# Minibinder substitutions against a CBS domain-containing protein

A phenylalanine projects from a helix in the middle of this target's binding site, with hydrophobic patches and charged side chains around it. The target is a CBS domain-containing protein from Betaproteobacteria, and the binder is a 93-residue minibinder that meets it with three helices.

Target sequence: MKVSDILQIKGNTLFTVTPDTSLMQAMHTMSEHDIGSLVVMEYGDLVGMLTFREIIQTLAANNGAVGTVSIRKVMDDAPLTCTMETDVDEVRRMMLARHARYLPVMDNRTLMGVISFYDVAKAVVEEQSFENRMLKAYIRDWPEERAD

Starting binder: GISRKERELQEFMRKLSMSESDEEILEEVIEILEDQKRDLKKNNKKDSREILEEIREIVPLLLRLLKRWLREDGYSNDKQIRLVEMLERLIRL

All structures and binding effects here come from computation, not measurement. Each mutant is made from the parent, meaning the best design so far. Substitutions are always in the binder, and target residues are marked as such.

## 1. Position 64

Checked computationally, arginine 64 to lysine looks like an upgrade. Arg64, on helix 3, rests against target Ser31 and hydrogen-bonds to its backbone. Lysine keeps the packing without the hydrogen bond, so the contacts do not explain the gain. This mutant becomes the parent.

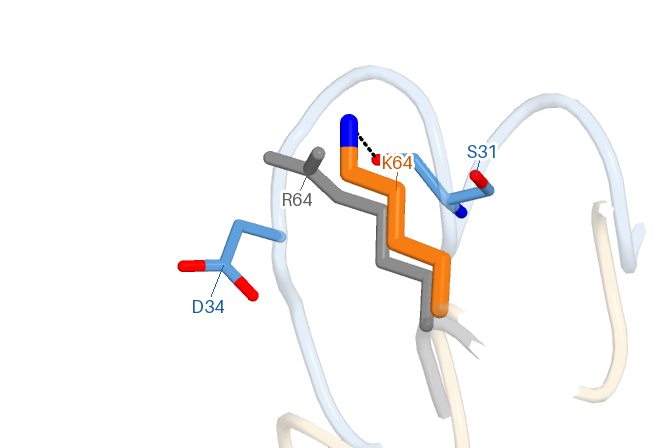
Arginine 64 to lysine beside target Ser31 and Asp34, with the old side chain gray, the new one orange and target residues blue. Here and below, any dashes link polar atoms that lie close in one sampled model; the text goes by what most predictions agree on, which may be fewer bonds.

## 2. Positions 13, 22 and 72

According to the prediction, methionine 13 to glycine, aspartate 22 to glutamate and glutamate 72 to aspartate make the binder worse at holding the target. Glycine gives up most of Met13's packing on target Phe117 and Ala121, and the shorter Asp72 loses the salt bridge to target Arg101. Glu22 pairs with both target Arg53 and Arg101, apparently without making up the difference. The parent stays.

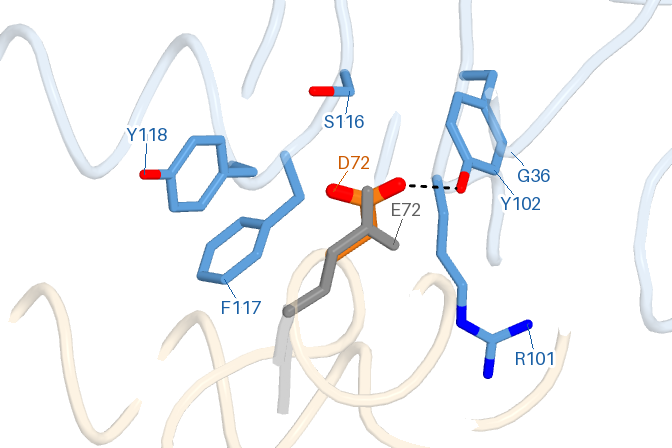
Glutamate 72 to aspartate near target Arg101, Tyr102, Phe117 and Tyr118.

## 3. Positions 16, 22 and 66

For leucine 16 to aspartate, aspartate 22 to asparagine and leucine 66 to tyrosine, the predicted effect on affinity is strongly detrimental. The mutant cannot be placed reliably on the target. In the parent, Leu16 lies among target Met95, Leu96, His99 and Phe117, a largely nonpolar setting likely to disfavor a carboxylate. Asn22 also lacks the charge that pairs with target Arg53, and Tyr66 adds bulk beside target Phe52. None is kept.

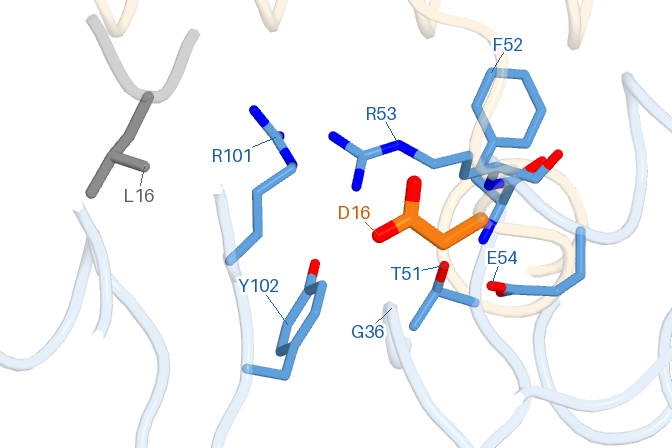
Leucine 16 to aspartate, overlaid on the parent's pose, with target Phe52, Arg53 and Arg101.

## 4. Positions 12, 26, 66 and 69

Incorporating phenylalanine 12 to leucine, leucine 26 to glutamine, leucine 66 to methionine and tryptophan 69 to tyrosine is expected to reduce affinity sharply. No trustworthy complex emerges. In the parent, Phe12 covers the patch around target Met95 and Phe117, Leu26 meets target Ile56, and Leu66 and Trp69 touch target Phe52. Disturbing so much hydrophobic packing at once may be the cause, and the parent stands.

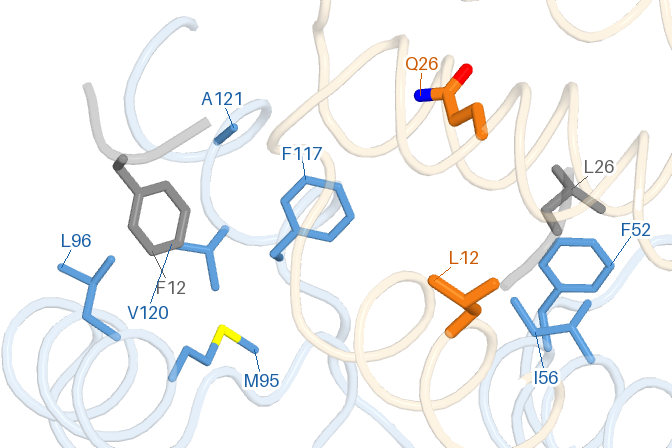
Phenylalanine 12 to leucine and leucine 26 to glutamine, overlaid on the parent's pose, with target Phe52, Ile56, Met95 and Phe117.

## 5. Positions 16, 26 and 72

The mutant with leucine 16 to phenylalanine, leucine 26 to tyrosine and glutamate 72 to methionine looks like a large step backward in the model. Phe16 keeps leucine's neighbors but loses the backbone hydrogen bond to target Arg101. Tyr26 leaves target Ile56 and only grazes target Phe52. Met72 cannot reproduce glutamate's polar bonds to target Arg101 and Tyr102. Any of these losses could contribute, and the set is dropped.

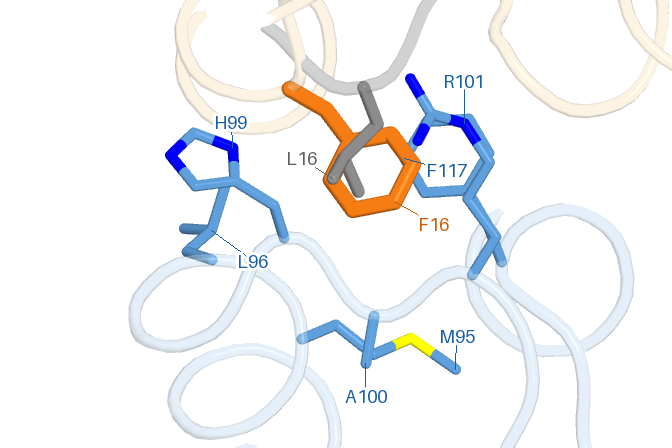
Leucine 16 to phenylalanine among target Met95, Leu96, His99, Arg101 and Phe117.

## 6. Positions 12, 26, 54 and 66

Modelled together, phenylalanine 12 to leucine, leucine 26 to phenylalanine, glutamate 54 to leucine and leucine 66 to methionine look like a major downgrade. The binding geometry is uncertain. Leucine cannot replace Glu54's hydrogen bonds to the backbone of target Val66 and Gly67, and the other substitutions reshape side chains facing target Phe117, Ile56 and Phe52. The parent is retained.

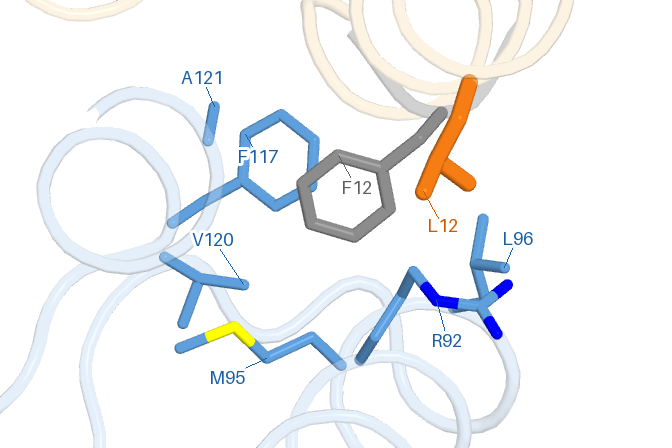
Phenylalanine 12 to leucine near target Arg92, Met95, Leu96 and Phe117.

## 7. Position 62

Leucine 62 to methionine is predicted to make the binder far worse at holding the target. Leu62 touches both target Phe52 and Leu59, whereas methionine keeps only the latter. The binder shifts, losing contacts with target Ile56 and Gly64 and the salt bridge from Glu72 to target Arg101. Both side chains are hydrophobic, so leucine's branched shape probably helps seat helix 3. Leu62 stays.

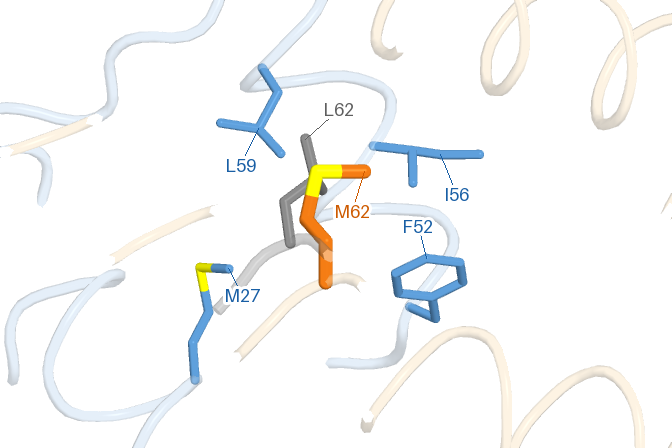
Leucine 62 to methionine among target Met27, Phe52, Ile56 and Leu59.

## 8. Positions 25, 68 and 73

For isoleucine 25 to leucine, arginine 68 to glutamate and aspartate 73 to asparagine, the computed effect on affinity is severely detrimental. Arg68 hydrogen-bonds to the backbone of target Asp34, while Glu68 hardly reaches that residue, plausibly because like charges repel. Lys64 replaces Arg71 as the salt-bridge partner there. Leu25 loses target Gln57, and Asn73 loses the salt bridge to target Arg101. The parent is unchanged.

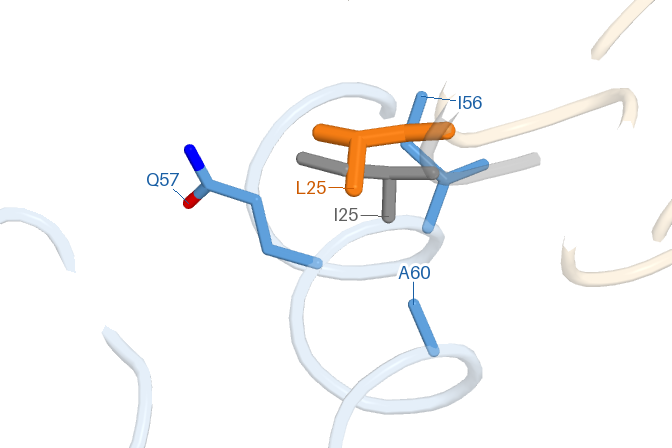
Isoleucine 25 to leucine beside target Ile56, Gln57 and Ala60.

## 9. Positions 64, 66, 68 and 72

Introducing lysine 64 to glutamine, leucine 66 to tyrosine, arginine 68 to methionine and glutamate 72 to isoleucine is predicted to cut affinity greatly. With no dependable pose, the explanation rests on the parent, which stays. Helix 3 loses charged side chains that meet target Ser31, Asp34 and Arg101, and tyrosine may crowd target Phe52.

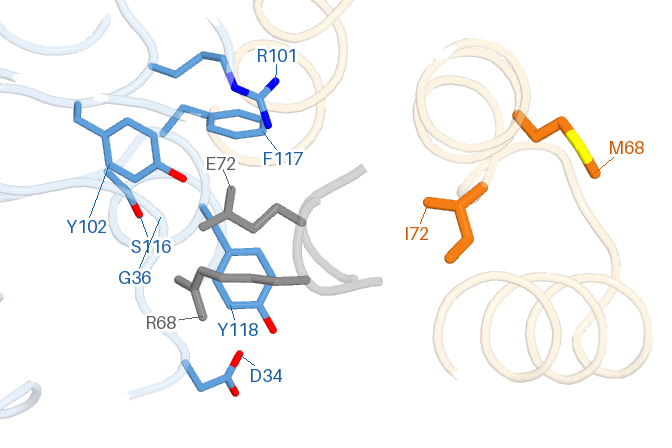
Glutamate 72 to isoleucine and arginine 68 to methionine, overlaid on the parent's pose, with target Asp34, Arg101 and Tyr102.

## 10. Positions 12, 54 and 72

The mutant combining phenylalanine 12 to glutamate, glutamate 54 to leucine and glutamate 72 to tyrosine looks like a big setback in the prediction. Its placement is unresolved. It removes the ring that lies on target Met95 and Phe117, along with the carboxylates that bond to the target's Val66–Gly67 backbone and Arg101. These effects cannot be separated, and nothing carries forward.

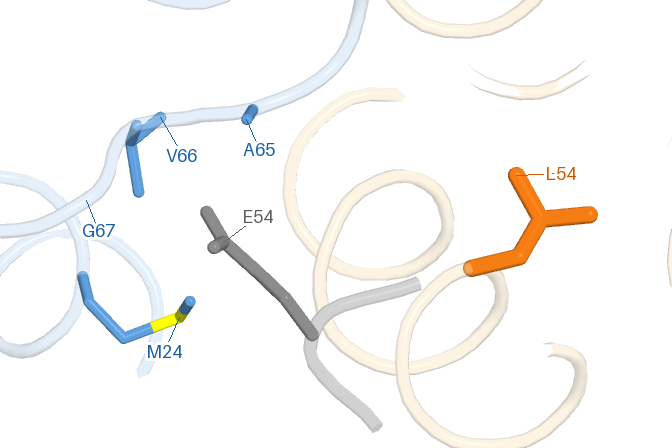
Glutamate 54 to leucine, overlaid on the parent's pose, with target Met24, Ala65, Val66 and Gly67.

## 11. Positions 9, 12 and 73

Checked computationally, leucine 9 to isoleucine, phenylalanine 12 to aspartate and aspartate 73 to threonine look like an upgrade. Where Phe12 only leans on target Arg92, Asp12 forms a salt bridge with it while still touching target Leu96 and Phe117. Ile9 trades target Val125 for Arg92. Thr73 has no stable partner, and positions 72 and 73 both lose their salt bridges to target Arg101. The new charge pair may offset this, as may Leu26 reaching target Phe52. All three substitutions enter the parent.

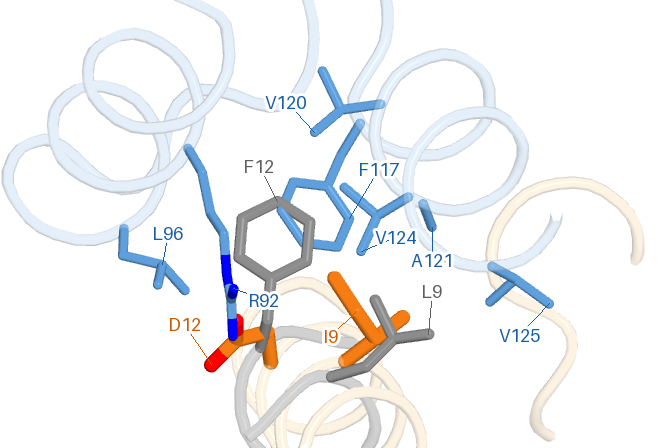
Phenylalanine 12 to aspartate and leucine 9 to isoleucine near target Arg92, Leu96, Phe117 and Val124.

## 12. Positions 18, 62 and 66

According to the prediction, methionine 18 to tryptophan, leucine 62 to tyrosine and leucine 66 to phenylalanine leave the binder much worse at holding the target. No convincing pose is found. In the parent, Met18 just brushes target Arg101, Leu62 fits against target Met27 and Leu59, and Leu66 meets target Phe52. The larger rings may overfill the interface, and they are discarded.

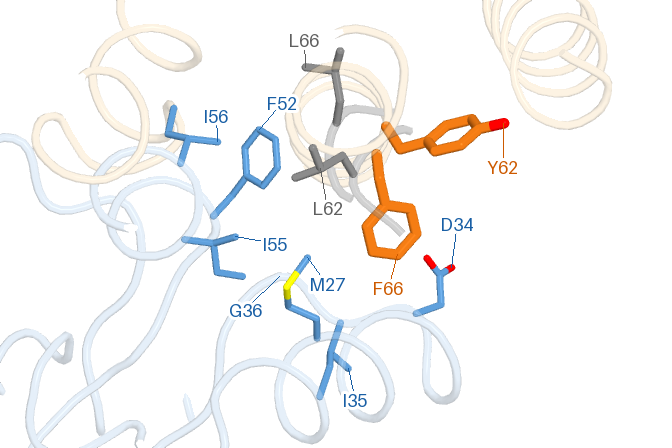
Leucine 62 to tyrosine and leucine 66 to phenylalanine, overlaid on the parent's pose, with target Met27, Phe52, Ile55 and Ile56.

## 13. Positions 16, 61, 65 and 69

For leucine 16 to methionine, leucine 61 to phenylalanine, leucine 65 to glutamine and tryptophan 69 to isoleucine, the predicted effect on affinity is beneficial. Flexible Met16 preserves leucine's contacts and adds packing on target Ala100 and Arg101. Phe61 keeps target Met27 and exchanges target His28 for the more hydrophobic Met30 and Ile55. Gln65 gives up target Met30 but hydrogen-bonds to the backbone of target Ile35, and Ile69 still meets target Phe52 and Arg101. The gain belongs to the set, which passes into the parent.

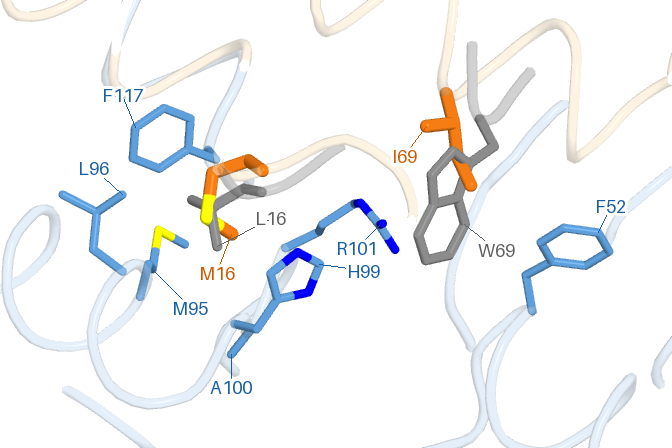
Leucine 16 to methionine and tryptophan 69 to isoleucine with target Phe52, Met95, His99 and Arg101.

## 14. Positions 22, 32, 33 and 54

Incorporating aspartate 22 to arginine, isoleucine 32 to threonine, leucine 33 to isoleucine and glutamate 54 to glutamine is expected to lower affinity steeply. The modelled complex is too uncertain to read. Arg22 would put a positive charge where aspartate pairs with target Arg53, a likely source of repulsion. The other substitutions alter side chains along the target loop from Asn63 to Gly67. The parent stays.

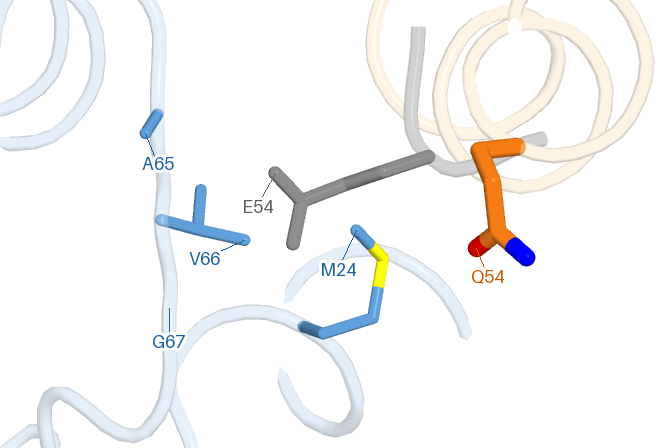
Glutamate 54 to glutamine, overlaid on the parent's pose, with target Met24, Val66 and Gly67.

## 15. Positions 12, 33, 54 and 58

The mutant with aspartate 12 to glutamate, leucine 33 to glutamine, glutamate 54 to phenylalanine and isoleucine 58 to serine looks like a large step backward in the model. It has no reliable bound arrangement. Serine is probably too small and polar to replace Ile58 against target Met24, Met27 and Leu59, and phenylalanine cannot make Glu54's hydrogen bond to target Gly67. The set is not kept.

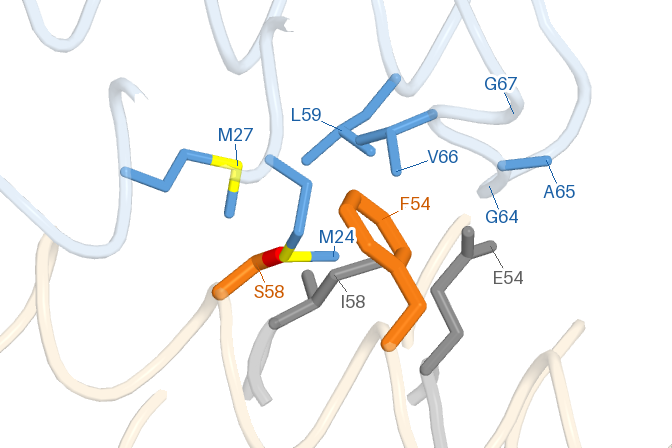
Glutamate 54 to phenylalanine and isoleucine 58 to serine, overlaid on the parent's pose, with target Met24, Met27, Leu59 and Gly67.

## The resulting design

Mutant 13 is the best overall and is predicted to be far better than the start. It carries Ile9, Asp12, Met16, Phe61, Lys64, Gln65, Ile69 and Thr73.

Final binder: GISRKEREIQEDMRKMSMSESDEEILEEVIEILEDQKRDLKKNNKKDSREILEEIREIVPFLLKQLKRILRETGYSNDKQIRLVEMLERLIRL

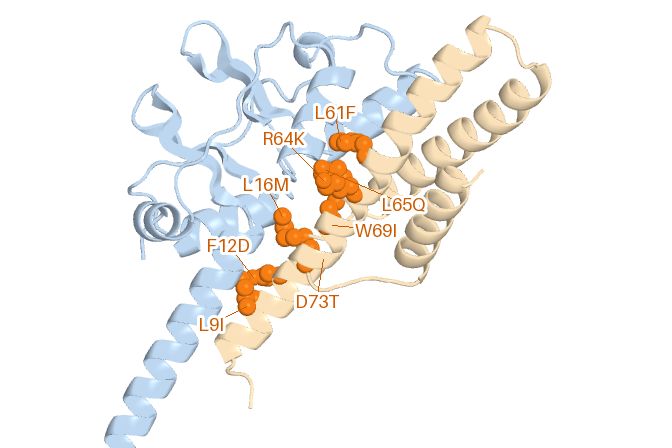
The final complex, with the target pale blue, the binder pale orange and side chains that differ from the start as orange spheres.

## What this target wants

The predictions favor a closely fitted hydrophobic center, with binder Leu26, Ile58, Phe61, Leu62 and Ile69 covering the surface around target Met27, Phe52, Ile56 and Leu59. The clearest evidence is for leucine at 62, where even methionine is very costly. On helix 1, they favor a nonaromatic, hydrophobic side chain at 16 against target Met95, Leu96 and Phe117.

Around this center, the favored design matches charges: Asp12 to target Arg92, Asp22 to target Arg53 and Arg68 to target Asp34. Glu54 and Gln65 hydrogen-bond to the target backbone, and Glu72 to target Tyr102. Salt bridges to target Arg101 appear dispensable.

The predictions argue against charge reversal at 22 or 68, aromatic rings at 26, 62 or 66, hydrophobic replacements at 54 or 72, and very small side chains at 13 or 58. These cautions are tentative, because each comes from mutants carrying several substitutions.